A tryptophan on a surface helix is the landmark of this site on an archaeal protein-tyrosine-phosphatase, with a tyrosine and several arginines nearby. The design facing it is a helical minibinder of 68 residues.

Target sequence: MGKIGVLFVCYGNICRSPMAEFVFRKLLDEEGLADRFYVASAATSGDHIGDPVDSRAAAELRMHGISCEGKRGRRLKRSDFTDYDYIVGMDNRNMEYIRWTAPAEPTCEISMLMDHADGGEVADPYYTGDFGRTYRDVSRGCRALLDHIREEHPELMG

Starting binder sequence: QPLSPEEEKAYEKFHDLIFETMRKYKRMKKGEEDPKKVQEDLEEIERQKDKFPQLADLVEKLKRLVAQ

A model of the two together, with the target as the first chain:
């Protein structure tokens, strides 16, 4: 059985999408599914290519027992639309970029994270200052996303 | 031959320009952007497009949007 690819996307790939990446990895570990998935994250801009996760985002993850060491920012690339089964943005601006750059008939499912849950956007904590809220929103969205993926891949129930 | 750091930076800036011009165009249609600024960006994209053939599909996508 091949692995399911999940790519989280935000503006800079230093706050929201790395938090989602590592929260989702932890959720998969807790569910015994880690070996069934390939999880990563990327940016819509070139502003933070090569940068580590923002120290405040990393600190928030550490408070919940999650390490993001080694993660560096990178930009979303065309091959991501064939290499990943799910590409997931955080806010409407992310979604606009993803759909703009996608091939005409992508083989992946493109969605916004909170649409799997209660709707809305994951606000950019660079501007809100509230990394705890970002963690809670991302966690809620990632659980809903995993439920959605399981519905589409019933083999994951075993 | 791999791209130099300068070439990669130029590629990323042109990629950003295409996307931001698309966003400006949509704002212009809502009366929220100066049409002159959109036209300046479109002219700049036309001047640079042949330097970045790997982005030609996005340039064409933008041109089709504006022609509607």
């Amino acid at each position: 059985m091949g692995k399911i690819g999940v790519l989280f996307v935000c503006y800079g790939n230093i706050c929201r999408s790395p938090m989602a990446e590592f929260v989702f990895r932890k959720l998969l570990d807790e569910e015994g599914l880690a070996d069934r998935f390939y999880v990563a994250s990327a940016a819509t801009s070139g502003d933070h290519i090569g940068d580590p996760v923002d120290s405040r985002a990393a600190a928030e993850l550490r408070m919940h027992g999650i390490s993001c060491e080694g993660k560096r920012g990178r930009r979303l690339k065309r091959s991501d639309f064939t290499d990943y089964d799910y590409i997931v943005g955080m806010d409407n601006r992310n979604m606009e970029y993803i759909r703009w750059t996608a091939p005409a008939e992508p083989t992946c499912e493109i969605s916004m994270l909170m649409d799997h849950a209660d709707g809305g956007e994951v606000a950019d904590p660079y501007y809100t200052g509230d990394f705890g809220r970002t963690y809670r929103d991302v966690s809620r969205g990632c659980r809903a996303l995993l439920d959605h993926i399981r519905e589409e891949h019933p083999e994951l129930m075993g | 031959q791999p791209l130099s750091p300068e070439e990669e930076k130029a590629y990323e800036k042109f990629h950003d320009l295409i996307f931001e011009t698309m966003r400006k165009y949509k704002r212009m249609k809502k009366g929220e952007e100066d049409p002159k600024k959109v036209q300046e960006d479109l002219e700049e994209i036309e001047r640079q497009k042949d330097k970045f053939p790997q982005l030609a599909d996005l340039v064409e996508k933008l041109k089709r949007l504006v022609a509607q």

That tryptophan is the target's W100, and the binder meets the site with its first and third helices. Every complex described here is a computed model, so each binding outcome is a prediction rather than a measurement. Mutations are always in the binder, and each variant is built on and compared with the incumbent, the best design so far.

## Variant 1: H15W/K61F

Binder H15 lies against target R75 and hydrogen bonds to Y97, while binder K61 rests on W100 and hydrogen bonds to the target backbone at W100 and A102. With both made aromatic, predicted binding is reduced. The model yields no reliable pose, so lost hydrogen bonds are only a possible cause, and neither mutation can be singled out.

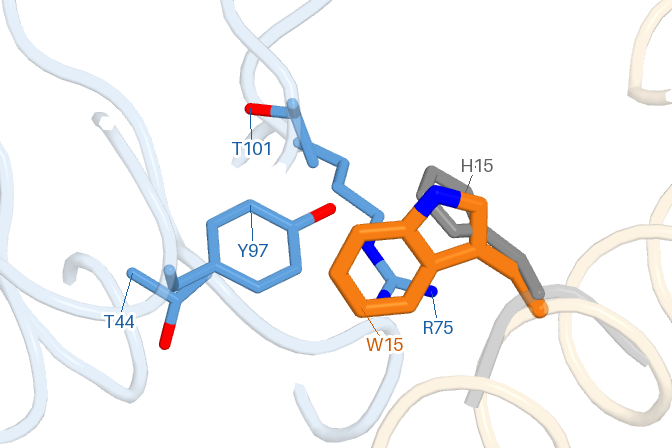
H15W overlaid on the earlier design's pose near target T44, R75, Y97 and T101, with the old side chain gray, the new one orange and target residues blue. Each close-up shows one of several predicted models, with close polar atoms joined by dashes; the text goes by what most predictions agree on, which may be fewer bonds.

## Variant 2: K26Y/K61W

Binder K26 forms a salt bridge with target E96, and K61 contacts target W100 and A102. Exchanging these lysines for aromatics gives a variant that ranks worse. Its placement is uncertain, though both mutations remove a flexible, charged side chain that had a polar partner.

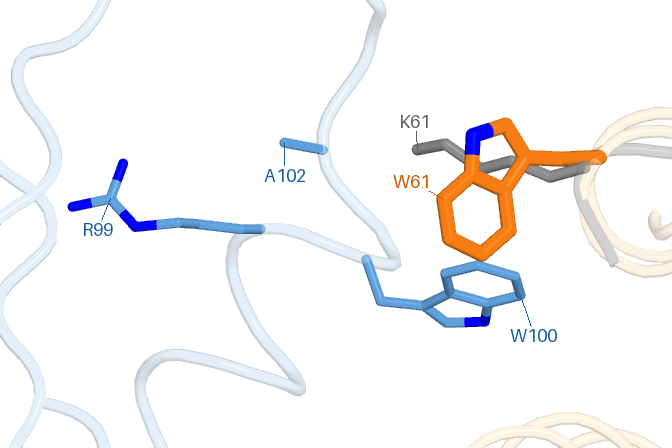
K61W overlaid on the earlier design's pose, with target R99, W100 and A102.

## Variant 3: H15D

The histidine touching target R75 and Y97 now becomes aspartate. Predicted binding is improved, and this variant becomes the incumbent. D15 preserves the packing against R75 and the hydrogen bond to Y97, and adds a salt bridge to R75. A carboxylate probably suits this spot because it can pair with the arginine while accepting a hydrogen bond from the tyrosine.

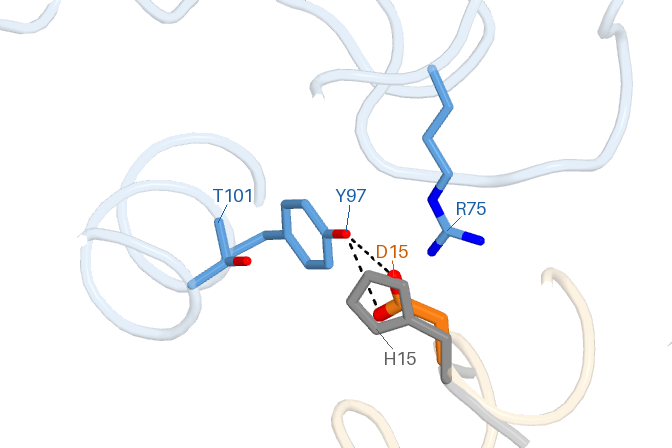
H15D beside target R75, Y97 and T101.

## Variant 4: R23I

Binder R23 packs against target R93 and E96, forming a salt bridge with the glutamate but bringing its positive charge near the arginine. With isoleucine there, predicted binding is essentially unchanged, and the incumbent stays. I23 touches only E96. Nearby, binder F19 gains contact with R93, and binder M22 loses contact with E96. Relief from repulsion may roughly offset the lost salt bridge and packing.

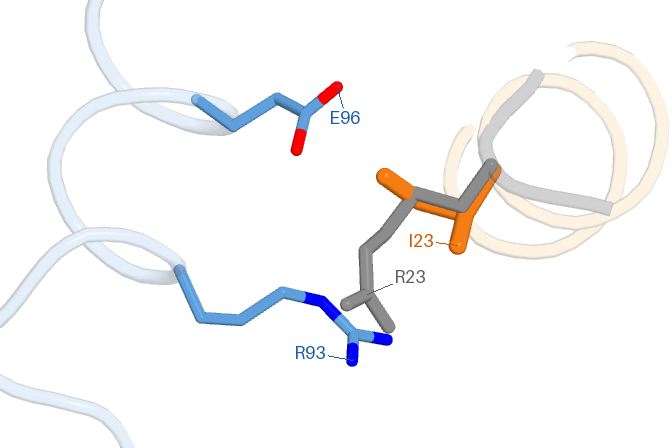
R23I beside target R93 and E96.

## Variant 5: D15F/K61V

Hydrophobic residues replace D15, the partner of target R75 and Y97, and K61, which lies on W100 and bonds to its backbone. The calculation strongly disfavors the pair. No dependable pose emerges, but neither new side chain can make the old polar bonds, which may account for the drop.

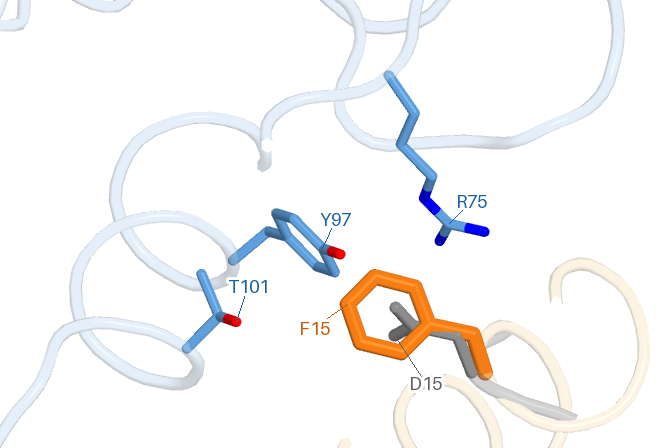
D15F overlaid on the earlier design's pose, with target R75, Y97 and T101.

## Variant 6: D15W/K61Y

The same positions, facing target R75, Y97 and W100, receive aromatics capable of hydrogen bonding. This variant ranks far worse than the incumbent and cannot be placed with confidence. A polar group on a bulky ring seems a poor substitute for the original charges, although the effects of the two mutations cannot be separated.

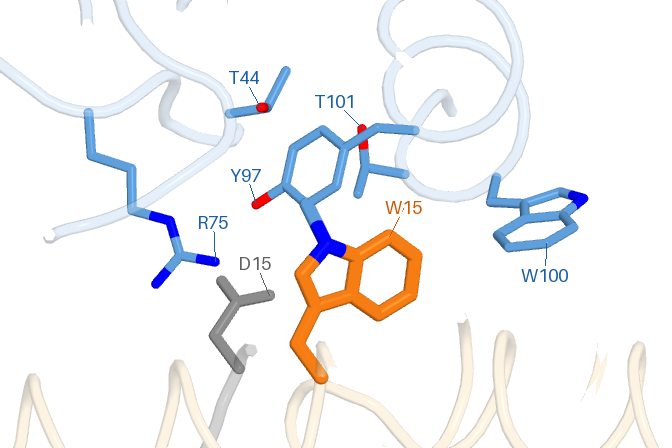
D15W among target T44, R75, Y97, W100 and T101.

## Variant 7: R23L

Binder R23, still next to target R93 and paired with E96, changes to leucine. The result is superior by the score, and R23L is carried forward. L23 packs against both target residues and binder F19 gains contact with R93, while binder E20 loses its salt bridge to R93. Isoleucine also removed the charge repulsion, so leucine's advantage probably lies in its shape, which maintains contact with R93.

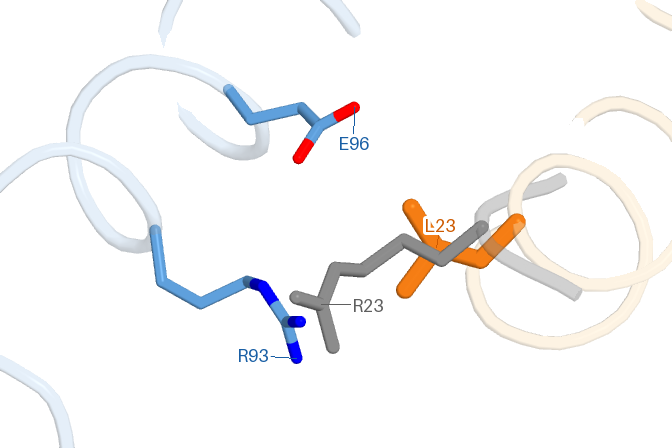
R23L beside target R93 and E96.

## Variant 8: D57W

On the binder's third helix, D57 forms a salt bridge with target R78. Tryptophan in its place reduces predicted binding. W57 lies against R78 and T101, and binder K61 gains a hydrogen bond to the backbone of target A102. These additions apparently fail to repay the loss of the charge pair.

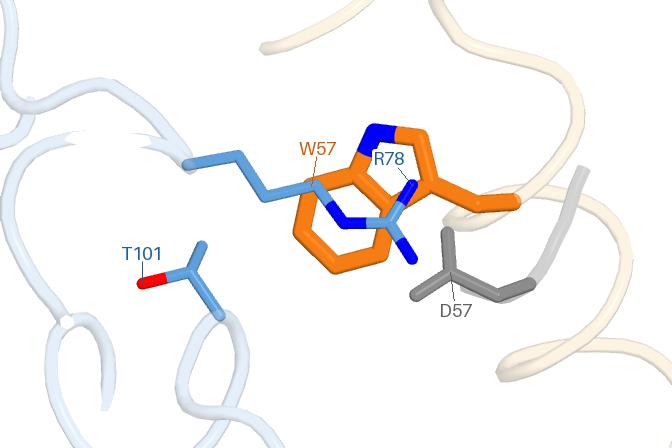
D57W beside target R78 and T101.

## Variant 9: D57Q

Here the aspartate paired with target R78 becomes glutamine, which is polar but neutral. Predicted binding is greatly reduced. Q57 still hydrogen bonds to R78, suggesting that the negative charge is what matters. Tryptophan may have lost less because its packing offered some compensation.

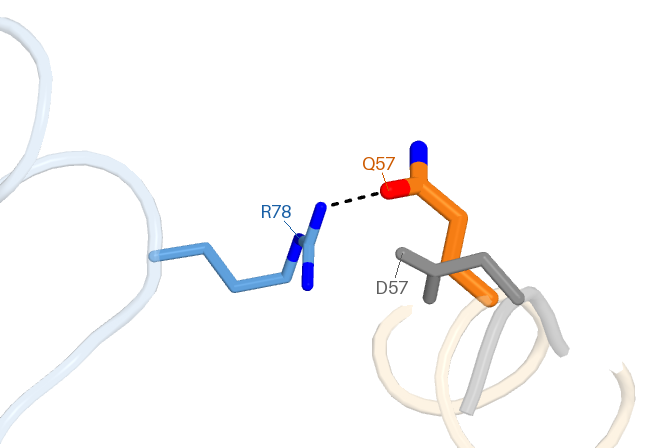
D57Q facing target R78.

## Variant 10: I18L

Binder I18, on the first helix, rests against target W100 and is exchanged for its isomer leucine. The variant ranks better and takes over as incumbent. L18 only grazes W100. Binder E12 also loses its packing with target I49 and its backbone hydrogen bond with R75, and D15 packs less against R75. These contact changes do not explain the gain.

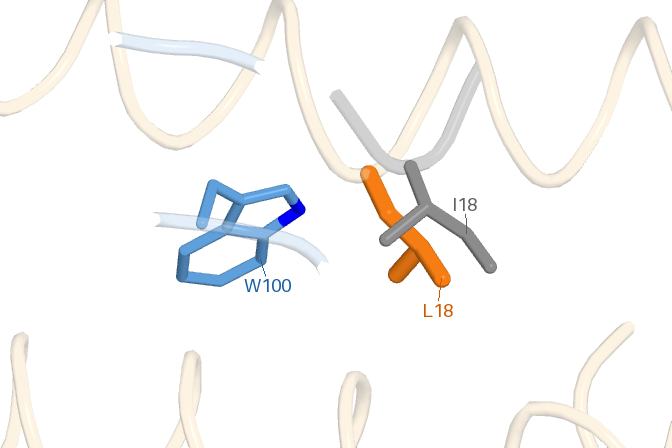
I18L beside target W100.

## Variant 11: E12N/E20W

Two glutamates on the first helix change together: E12, now only brushing target G46, I49 and R75, and E20, which has no lasting partner on the target. The calculation favors this variant, and both mutations are kept.

N12 sits against G46 and hydrogen bonds with R75, including through the backbone, while W20 packs against target R93. Binder D15 regains its packing with R75, although binder D16 comes near the like charge of target D47. A short amide may fit the target loop better, and an indole offers a broad face to an arginine. Either mutation, or both, could supply the benefit.

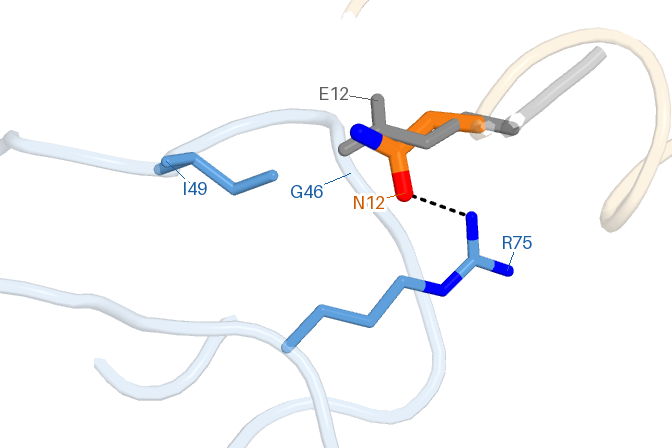
E12N beside target G46, I49 and R75.

## Variant 12: F19V

Binder F19 sits amid target R93, E96, Y97 and W100. Shrinking it to valine makes the design far inferior by the score. The model gives no trustworthy arrangement of the complex, but a short, branched side chain probably cannot span the surface that the phenyl ring covers.

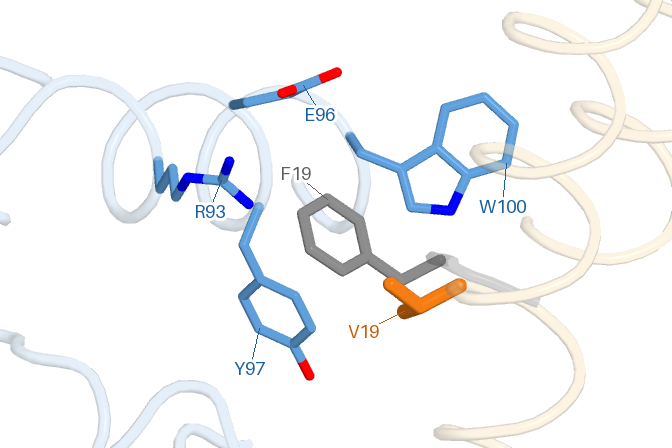
F19V among target R93, E96, Y97 and W100.

## Variant 13: D15Q

Glutamine replaces the aspartate that links target R75 and Y97. Predicted binding is reduced. Q15 retains the R75 packing and the Y97 hydrogen bond but lacks the salt bridge, and binder D16 is no longer close to target D47. Together with H15D, this points to negative charge as the useful feature at position 15.

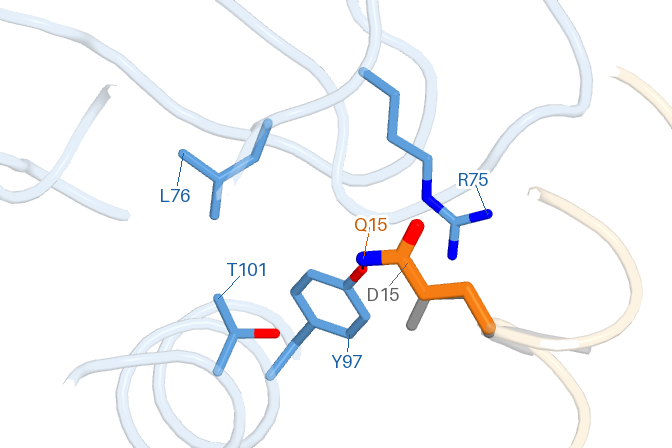
D15Q beside target R75, L76, Y97 and T101.

## Variant 14: F19M/M22I

This pair alters F19, which contacts the target helix from R93 to W100, and M22, which leans on W100. It ranks far worse, with no well-defined pose. Both replacements are hydrophobic, so shape appears to matter as well. Loss of the ring would fit the F19V result, though M22I may contribute.

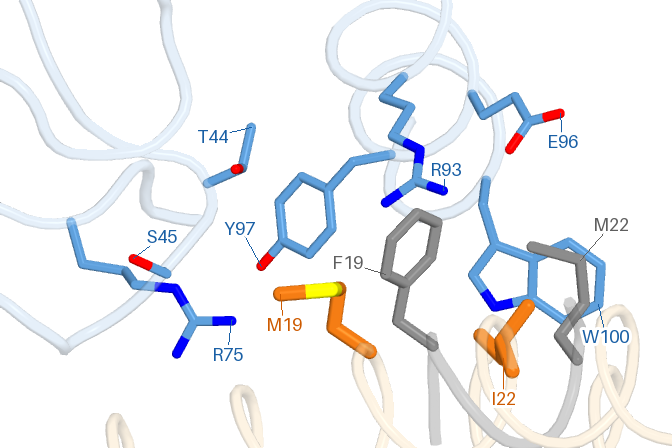
F19M/M22I with target T44, S45, R75, R93, E96, Y97 and W100.

## Variant 15: D16Y/L58D

Binder D16 forms a salt bridge with target R75 while lying near D47, and binder L58 covers target W100 and T101. The double mutation is strongly disfavored by the calculation. Y16 hardly reaches R75, and binder N12 and D15 each give up an interaction with that arginine, although N12 gains packing there. D58 pairs with target R78, but binder D57 loses its own bridge to it. The likely cost is a disturbed network around R75, lost hydrophobic cover on W100, or both.

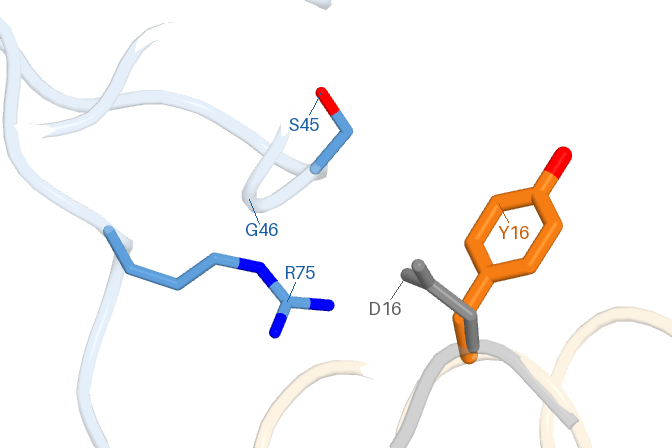
D16Y beside target S45, G46 and R75.

## Variant 16: M22R

The methionine leaning on target W100 becomes arginine. This design is inferior by the score. R22 still touches W100, but binder L62 no longer does, and binder K61 loses a hydrogen bond to the backbone of target R99. The longer, charged side chain may unsettle the way the third helix meets the target.

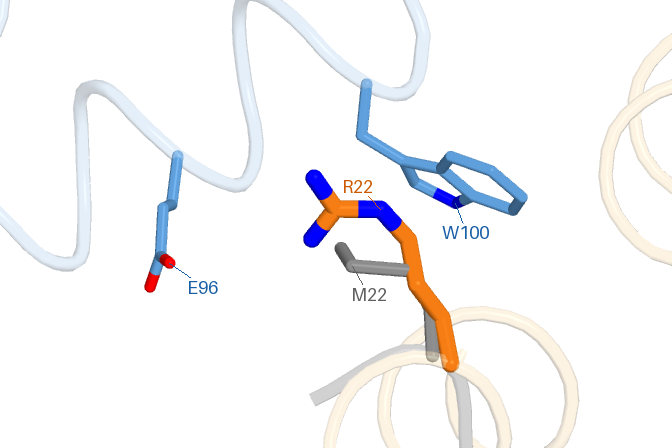
M22R beside target E96 and W100.

## Variant 17: E32L

E32 lies in a binder loop and makes no consistent contact with the target. Leucine leaves predicted binding about the same and is not adopted. L32 finds no stable partner either, as expected for a position away from the interface.

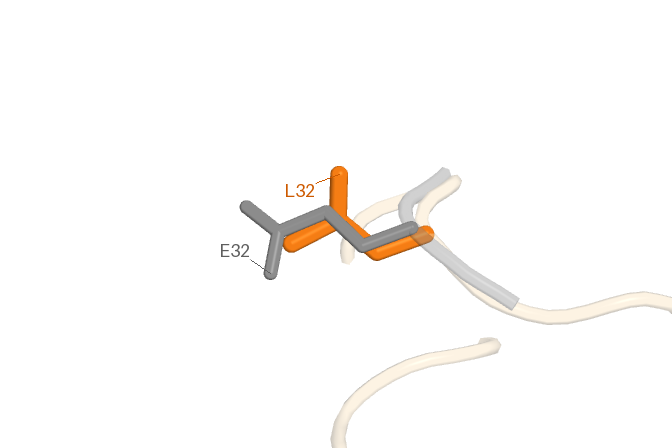
E32L, with no target residue near enough to be drawn.

## Variant 18: D57W

Tryptophan again replaces the aspartate paired with target R78, now in an incumbent that has acquired I18L and E12N/E20W. The variant ranks worse. W57 contacts target R78 and T101 as before, so the salt bridge seems worth more than this packing in both backgrounds.

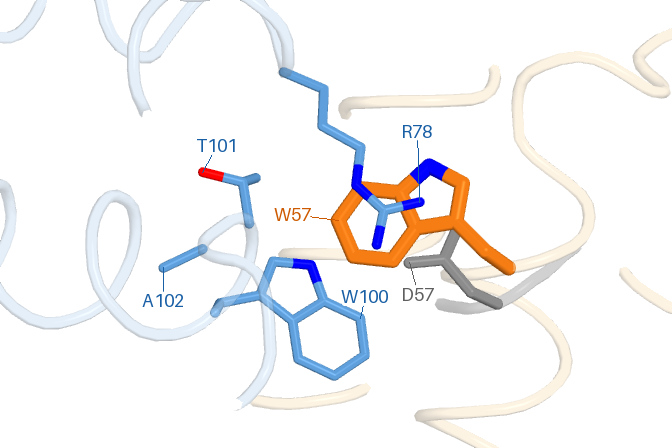
D57W with target R78, W100, T101 and A102.

## Variant 19: D15Q/F19Y

D15, bonded to target R75 and Y97, loses its charge, while F19, set among R93, E96, Y97 and W100, gains a hydroxyl. Predicted binding is sharply reduced. Q15 merely skims target R78, Y97 and T101, and Y19 keeps only Y97 and W100. Binder N12 loses its hold on G46 and R75, while binder L58 picks up contact with R78. Since D15Q alone costs less, the hydroxyl probably adds to the penalty in this pairing, perhaps by shifting the binder across the site.

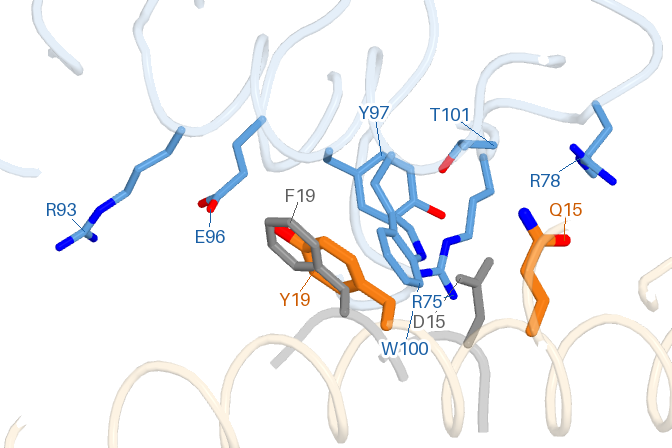
D15Q/F19Y with target R75, R78, R93, E96, Y97, W100 and T101.

## What the predictions favor

The best design overall is variant 11, which carries E12N/H15D/I18L/E20W/R23L. It ranks far better than the start, and its interface is modeled with confidence.

Final binder sequence: QPLSPEEEKAYNKFDDLLFWTMLKYKRMKKGEEDPKKVQEDLEEIERQKDKFPQLADLVEKLKRLVAQ

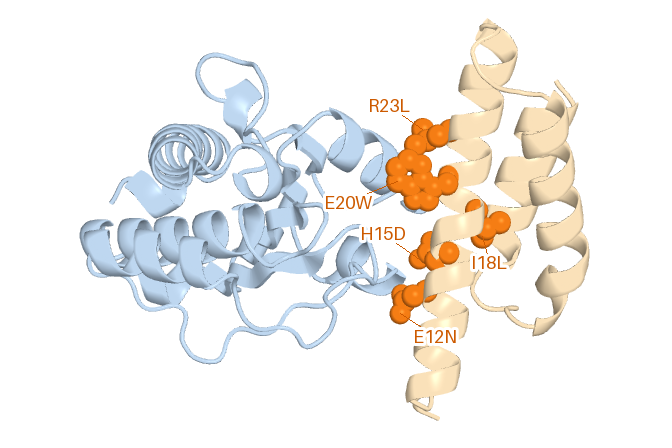
The whole final complex, with the target pale blue, the binder pale orange and side chains that differ from the start as orange spheres.

The predictions favor a hydrophobic center, with phenylalanine at binder position 19 spanning target R93, E96, Y97 and W100. Binder M22, L58, K61 and L62 gather around W100, and K61 also bonds to the target backbone. Leucine is preferred to isoleucine at position 18, for reasons the contacts leave open.

The target's arginines call for different partners. R75 is best served by aspartate at binder position 15, accompanied by D16 and N12, and R78 by aspartate at position 57. R93 is met by packing from binder L23 and W20, although W20 is tested only together with N12.

The calculations argue against removing the charge at position 15 or 57, shrinking F19, or putting arginine at position 22. Variants that replace K61 with an aromatic or valine, F19 with methionine or tyrosine, or L58 with aspartate are also disfavored, but each carries a second mutation, so those warnings are less certain.